The target is an acyl-homoserine-lactone synthase from Tepidicaulis, or possibly one domain of it. Enzymes of this family make the signal molecules that bacteria use in quorum sensing.

Target sequence: MLDYVTRGLHLIPGSPLDEYHQLRYKLYIEQEGWDVPHIDGREYDQFDTPKASYLLCRNDETGRVIGGVRILRTTDPYMLKDIWPDMLDIPAPEAEDIWEGSRFHADPGLAPEDRRKALQELSAGLYELTYRFGVNKLFFVMPPRLAKSWFDSGLPFEMLGSEKHFNTGPAVAGWLLCTLEARELAHAFYGRTPEIHGLEEALEAAA

The binder is a 113-residue nanobody, starting from this sequence: DVQLVESGGGLVQPGGSLRLSCAASESILSLHTVAWYRQGPGEQRELVAVINTAGKLGYADSVKGRFTISRDNAKNMVYLLMSNLRPEDTAVYYCNRVGQEPWGQGTQVTVSS

Predicted starting complex, target first:
């Protein structure tokens, strides 16, 4: 079950968005040991503002958030441009049809097959979301193994620079090519068209 | 350099079956995501079925449960087994490596009484 959350209220305890920040803490602070801001078992940074939007995956039976991704518009401040502009072989994009994704993950406490299912649902949801908003490209800074996973899946993807090394490990910049075919492939591998709660409301507000 | 050639189309009655074949000129099909597409009269080309490099399968909703994609790496072939065919499955069927051009000539499937 997917939720698209816009104009998030990060200060509402127990909300789906609050659960997502707790999952980010569980992965990035507890498991990976990143030296990034966190408070009260929640991880967030300067990009977690009302301008951010989020695609969240919830367990169908419990309603608990089990994964998600943060989405920033490249016409607003975003991570790659403000933090790592040197990762690109091109100027950092600023366009209504180009977004940035970050903090893409599933709950590290899930069994491997359940984690895989959550990530597949999120991926299918990303291609549905970008299609519905007329977004042509979705940026990520990602580990090389995630880039390889996208290539192996056959989903269209393009590198935008060489691999760089950071305290958090190696990373590469690239974008997902959000074509109609890419959407069809992602839905075919997932096994259905994903339902995204809050999508129609968000589309009406953007119009 | 690599050519993909579709075959196995024909005229079939509703409820019938056909097996389409996709042959490559070189042994490279296991290195690429390969898909079957179709284009009906006056329609845009649409995805039908896909097999990725890890062997994971995917299907369009309209054919799920009726069609089966498979790959034989030893023969350098990809197949589409079509069962319980319907008039709306009438189209030219193409195989290709995802994201690649050019397209082959395709193979015509016609489902009619």
């Amino acid at each position: 079950m997917l939720d698209y959350v816009t104009r998030g209220l990060h200060l509402i305890p127990g909300s789906p968005l609050d659960e997502y920040h707790q999952l980010r803490y569980k992965l990035y602070i507890e498991q990976e040991g990143w030296d990034v801001p966190h408070i009260d078992g929640r991880e967030y940074d300067q990009f977690d503002t009302p301008k951010a939007s989020y695609l969240l995956c919830r367990n169908d039976e419990t309603g608990r958030v089990i994964g998600g991704v943060r989405i920033l518009r490249t016409t607003d401040p975003y991570m790659l441009k403000d933090i790592w502009p040197d990762m690109l072989d091109i100027p950092a994009p600023e366009a209504e049809d180009i977004w940035e994704g970050s903090r893409f993950h599933a709950d590290p406490g899930l069994a491997p097959e359940d984690r895989r299912k959550a990530l597949q649902e999120l991926s299918a949801g990303l291609y549905e979301l970008t299609y519905r908003f007329g977004v042509n490209k979705l940026f990520f800074v990602m580990p090389p193994r995630l880039a390889k996973s996208w290539f192996d899946s056959g989903l269209p993807f393009e590198m935008l620079g060489s691999e760089k090394h950071f305290n958090t490990g190696p990373a590469v910049a690239g974008w997902l090519l959000c074509t109609l075919e890419a959407r069809e492939l992602a839905h075919a591998f997932y096994g259905r068209t994903p339902e995204i709660h809050g999508l129609e409301e968000a589309l009406e507000a953007a119009a | 350099d690599v050519q993909l050639v579709e075959s196995g189309g024909g005229l079939v009655q509703p409820g019938g079956s056909l097996r389409l074949s996709c042959a490559a000129s070189e042994s490279i099909l296991s290195l690429h995501t390969v898909a079957w597409y179709r284009q009906g009269p006056g329609e845009q080309r649409e995805l039908v079925a896909v097999i990725n490099t890890a062997g994971k399968l995917g299907y369009a909703d309209s054919v799920k449960g009726r069609f089966t994609i498979s790959r034989d790496n030893a023969k350098n072939m990809v197949y589409l087994l079509m069962s319980n065919l319907r008039p709306e499955d009438t189209a030219v069927y193409y195989c290709n490596r995802v994201g690649q051009e050019p397209w082959g000539q395709g193979t015509q499937v016609t489902v009619s009484s």

Residues are numbered sequentially along each chain, without an antibody numbering scheme. The site on the target is mostly helical, taking in Q120, K148, D152, S153, E181, E184, L185, A188 and F189, along with the loop residues G154 and G191. It offers a hydrophobic patch at L185 and F189, with charged groups around it.

At the start, the nanobody's V50 rests on both residues of that patch, with V98 also against L185 and N52 and K56 against F189. Its framework takes part too: L47 lies against the target's E184 and L185, Y37 hydrogen-bonds to E181, and K64 hydrogen-bonds to the backbone of G191.

All structures here are predicted, and every outcome comes from scoring those predicted interfaces, with nothing measured. Each round makes one substitution in the nanobody and compares it with the parent sequence, meaning the best design up to that point.

What does V98→T do in CDR3? The valine sits against the target's L185, and threonine has nearly the same shape, with a hydroxyl in place of one methyl.

Result: The variant scores below the parent sequence, and the prediction cannot place it on the target with confidence. A polar group is probably a poor partner for the leucine, which offers it no hydrogen bond.

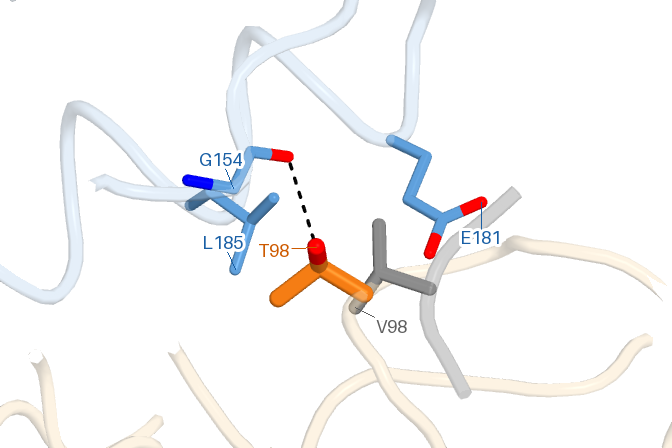
V98→T near the target's G154, E181 and L185, with the old side chain in gray, the new one in orange and target residues in blue. Each close-up shows one of several predicted models, with close polar atoms joined by dashes; the discussion ignores those that don't recur across predictions.

How does T53→Y fare in CDR2? The threonine makes a hydrogen bond to the backbone of the target's D152.

Result: Tyrosine comes out behind in the prediction, with no reliable bound arrangement. Its hydroxyl sits at the far end of a ring, so it is unlikely to reproduce a bond made at threonine's short reach.

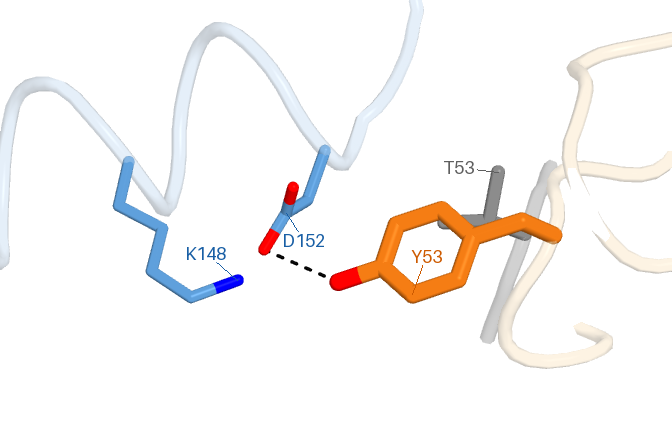
T53→Y with the target's K148 and D152.

What happens next door with N52→S? This CDR2 asparagine leans on the target's S153 and F189.

Result: The two designs score about level, so N52 stays. Serine keeps both contacts and adds a hydrogen bond to the backbone of D152. That bond brings no net gain, perhaps because the smaller side chain fills less space.

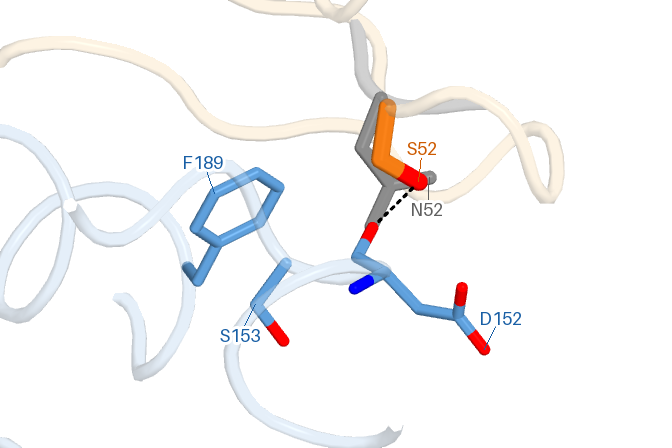
N52→S beside the target's D152, S153 and F189.

What about L57→D? The leucine, also in CDR2, only grazes the target's F189.

Result: Aspartate comes out ahead in the prediction, and D57 becomes part of the parent sequence. It brushes F189 just as lightly, so the contacts do not explain the gain. One possibility is that a short, charged side chain suits this part of the nanobody itself better than a greasy one.

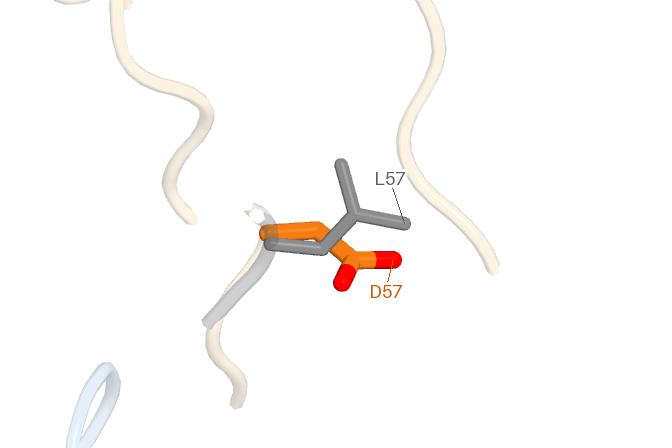
L57→D, with no target residue near enough to be drawn.

How does G58→R compare? This CDR2 glycine makes only faint contact with the target's A188 and F189, and arginine brings a long, positive side chain.

Result: The variant scores far below the parent sequence and has no dependable position on the target. Glycine may touch so little simply because it has no side chain, while lying too close to the helix to leave room for arginine.

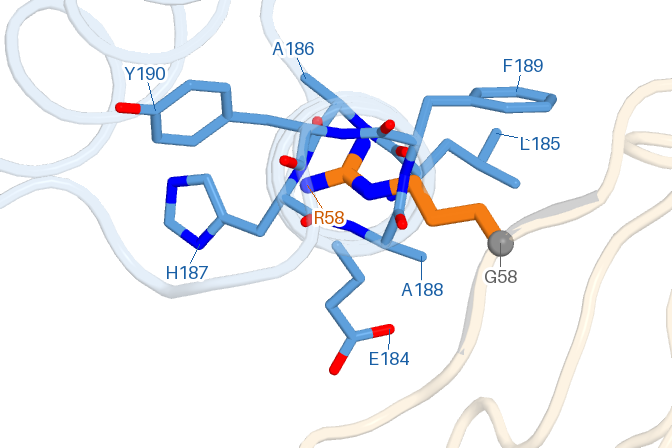
G58→R, laid onto the earlier design's pose, with the target's residues from E184 to Y190.

What follows from G99→S in CDR3? The glycine is just within reach of the target's E181, and serine adds a small side chain with a hydroxyl.

Result: Serine comes out far behind, and the predicted complex becomes uncertain. The faint original contact does not account for this. The loop may need a backbone shape that only glycine adopts easily.

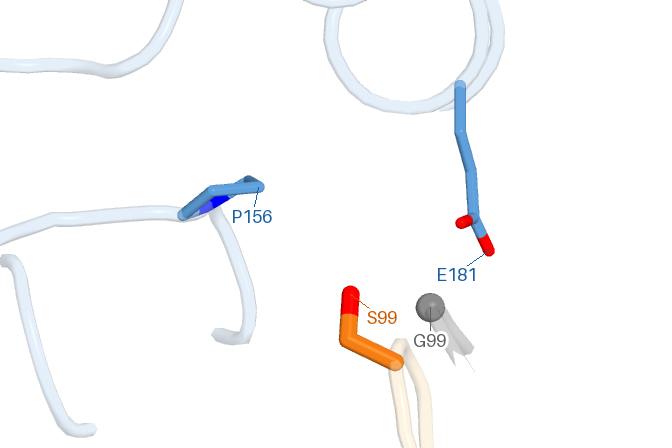
G99→S near the target's P156 and E181.

What does T33→F do in CDR1? The threonine lies against G154, in a loop of the target.

Result: The design falls far below the parent sequence, without a trustworthy docked structure. Resting against a glycine means resting almost directly on the target's backbone, which probably leaves too little depth for an aromatic ring.

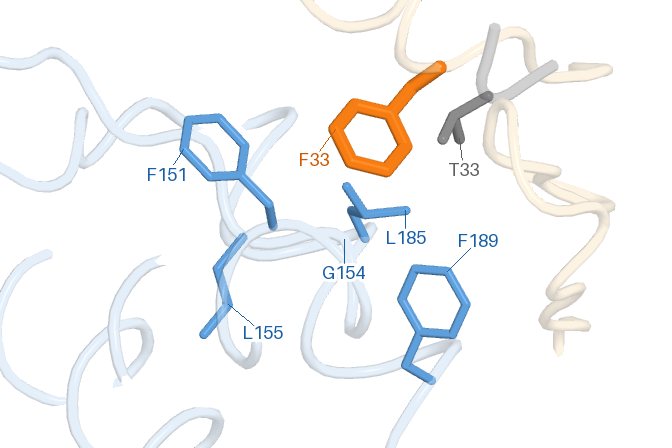
T33→F among the target's F151, G154, L155, L185 and F189.

Back at position 58, how does G58→M fare? The glycine skims the target's A188 and F189, and methionine is flexible, uncharged and hydrophobic.

Result: Methionine scores far below glycine, and no convincing complex is predicted. Its chemistry should suit those neighbours, so the likelier trouble is its bulk or the loss of glycine's backbone freedom.

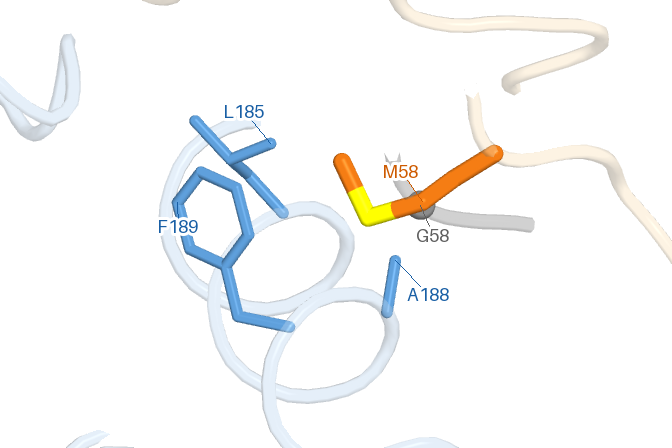
G58→M with the target's L185, A188 and F189.

What is the effect of D57→V? The aspartate has only a glancing contact with the target's F189, and valine is a compact, branched hydrocarbon.

Result: Valine lands far behind in the prediction, which no longer settles on a binding position. Both leucine and valine have now scored below aspartate, suggesting a preference for polarity or charge, though no target contact accounts for it.

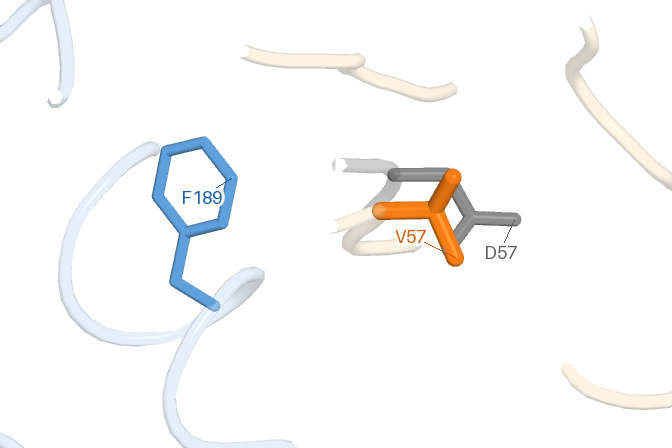
D57→V near the target's F189.

And D57→W? Here the same aspartate, at the fringe of the target's F189, gives way to the largest aromatic side chain.

Result: This variant also scores far below the parent sequence, with its placement in doubt. Hydrophobic residues of quite different sizes all trail aspartate, so size alone seems not to be the issue. Having a phenylalanine nearby does not make this a hydrophobic position.

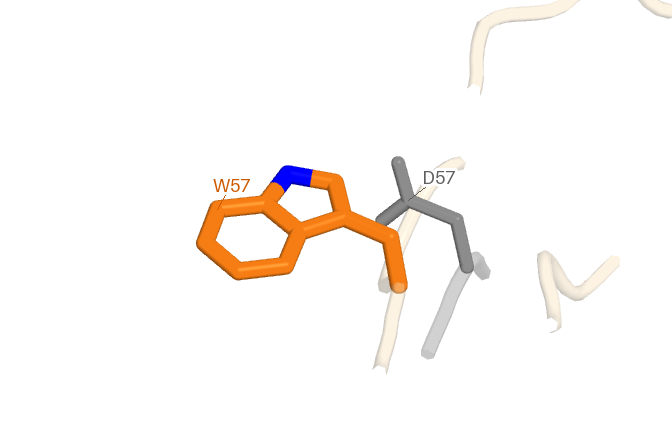
D57→W, with no target residue close enough to appear.

What does N52→W do? In the current parent sequence, the asparagine hydrogen-bonds to the backbone of the target's S153 and rests against F189.

Result: Tryptophan comes out far behind, and the model cannot dock the variant reliably. Since serine is tolerated here, the likely reading is a confined space that suits a small polar group and cannot take a double ring.

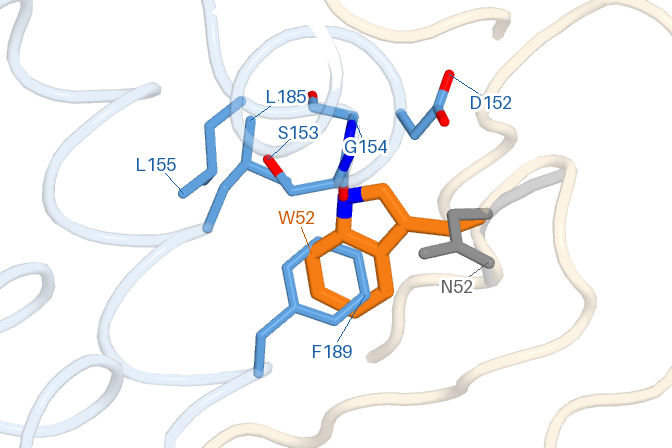
N52→W, laid onto the earlier design's pose, with the target's D152, S153, G154, L155, L185 and F189.

How about N52→D? The asparagine touches the target's F189 and bonds to the S153 backbone, and aspartate keeps its shape while exchanging the amide for a carboxylate.

Result: Aspartate scores below the parent sequence, again without a secure predicted complex. Asparagine and serine can both donate a hydrogen bond to a backbone carbonyl, whereas charged aspartate cannot. A negative charge near the target's D152 may add to the cost.

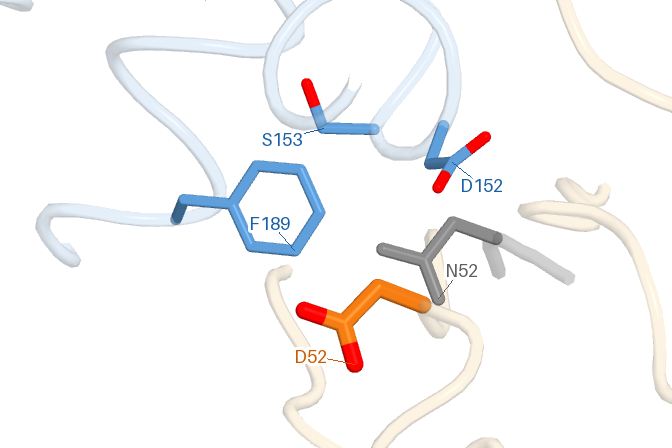
N52→D beside the target's D152, S153 and F189.

What happens with G58→D? A short, acidic side chain replaces the glycine that lightly touches the target's A188 and F189.

Result: The prediction puts this variant far behind and gives it no firm placement. Positive, neutral and negative replacements have all lost heavily, which points to a need for glycine itself, for either its small size or its flexibility.

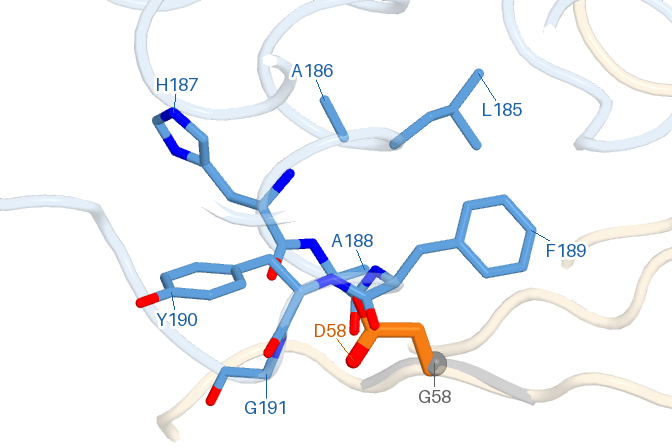
G58→D, laid onto the earlier design's pose, with the target's residues from L185 to G191.

Returning to CDR3, what does V98→P do? The valine contacts the target's L185, and proline replaces it with a ring that closes onto the backbone.

Result: Proline scores above the parent sequence and is carried forward alongside D57. It keeps the L185 contact, and the backbone of the nanobody's neighbouring G99 gains a hydrogen bond to the target's E181. Unlike threonine, proline keeps this spot nonpolar, and its rigidity may hold the loop in a shape that favors the new bond.

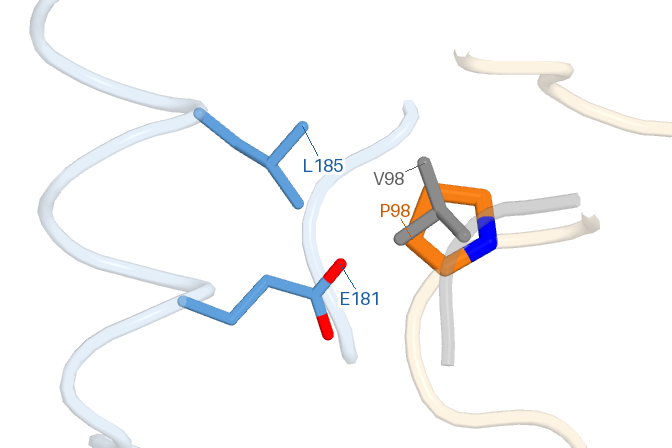
V98→P with the target's E181 and L185.

How does Y59→F compare? This CDR2 tyrosine makes slight contact with the target's A188, and the substitution removes only its hydroxyl.

Result: The prediction shows essentially no change, and Y59 is kept. Phenylalanine meets A188 just as lightly, so the hydroxyl appears to contribute little to the interface.

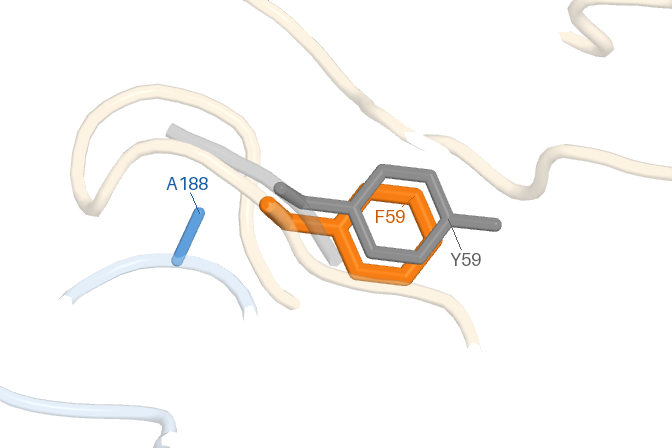
Y59→F near the target's A188.

What comes of K56→R? The CDR2 lysine lies against the target's F189, and arginine keeps the positive charge on a broader end group.

Result: The variant is roughly even with the parent sequence, which retains K56. Arginine rests against the target's R116 instead of F189, bringing two positive charges close together. Whatever the new contact offers may be offset by that repulsion and by the move away from F189.

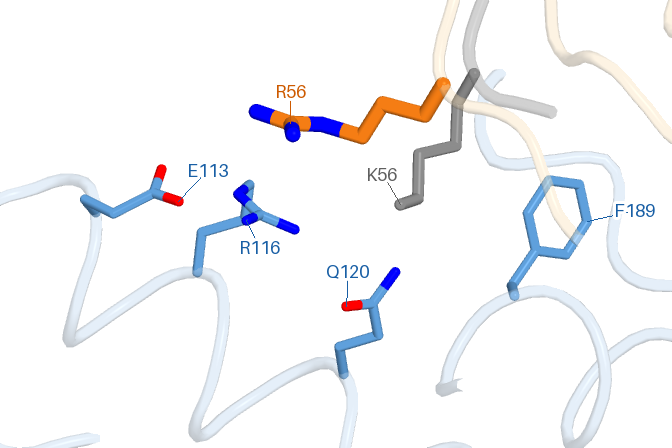
K56→R with the target's E113, R116, Q120 and F189.

What does A54→K do? This CDR2 alanine has no consistent contact with the target, and lysine adds both length and a positive charge.

Result: Lysine comes out ahead in the prediction and joins the parent sequence. It reaches the target's D152, lying against it and forming a salt bridge. It also comes near the like-charged K148, but the attraction to D152 seems to outweigh that.

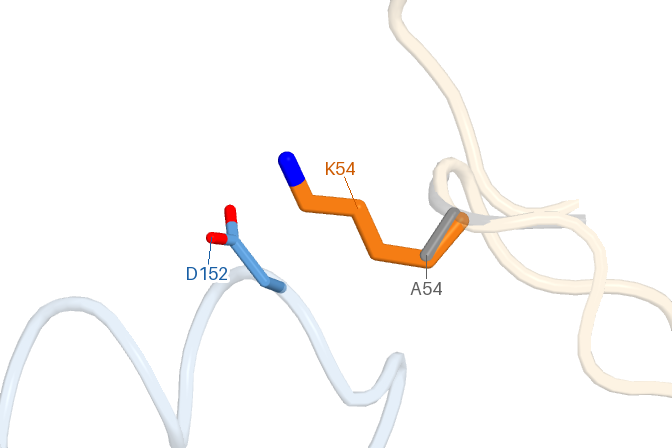
A54→K with the target's D152.

The best design overall carries A54→K/L57→D/V98→P. It scores far above the starting nanobody, although its predicted interface is only moderately confident.

Final sequence: DVQLVESGGGLVQPGGSLRLSCAASESILSLHTVAWYRQGPGEQRELVAVINTKGKDGYADSVKGRFTISRDNAKNMVYLLMSNLRPEDTAVYYCNRPGQEPWGQGTQVTVSS

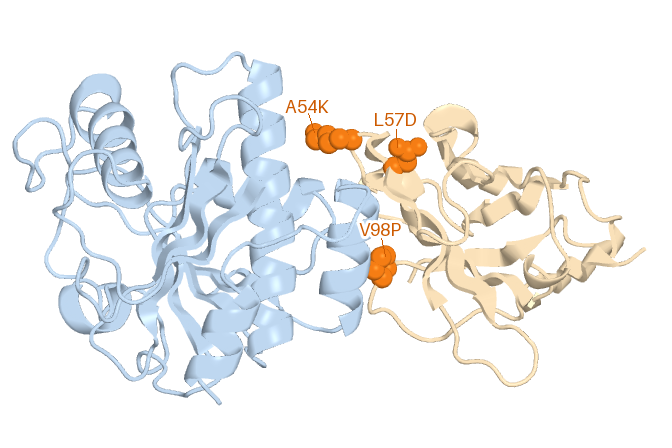
The whole final complex, with the target in pale blue, the nanobody in pale orange and the side chains that differ from the start as orange spheres.

So what does this target want from a binder? The predictions favor nonpolar cover for its L185 and F189, supplied by the nanobody's L47, V50 and P98, with N52 and K56 also resting on F189. Polar contacts surround that patch. The nanobody's Y37 and the backbone of G99 bond to the target's E181, K64 bonds to the backbone of G191, and K54 pairs with D152. Positions 37, 47, 50 and 64 were never varied, so their roles rest on the modelled contacts alone.

Where the nanobody meets the target's backbone from D152 to G154, the predictions favor small, neutral, polar side chains: threonine at 33 and 53, and asparagine or serine at 52. They also favor proline at 98, lysine at 54 and, for reasons the contacts leave open, aspartate at 57. Positions 56 and 59 tolerate the conservative changes tried.

The changes to avoid, by these predictions, are large aromatic rings at 33, 52 and 53, a negative charge at 52, hydrophobic side chains at 57 and a polar threonine at 98. The glycines at 58 and 99 are best left in place: both make only faint contact in the starting model, yet every replacement tried scores far lower.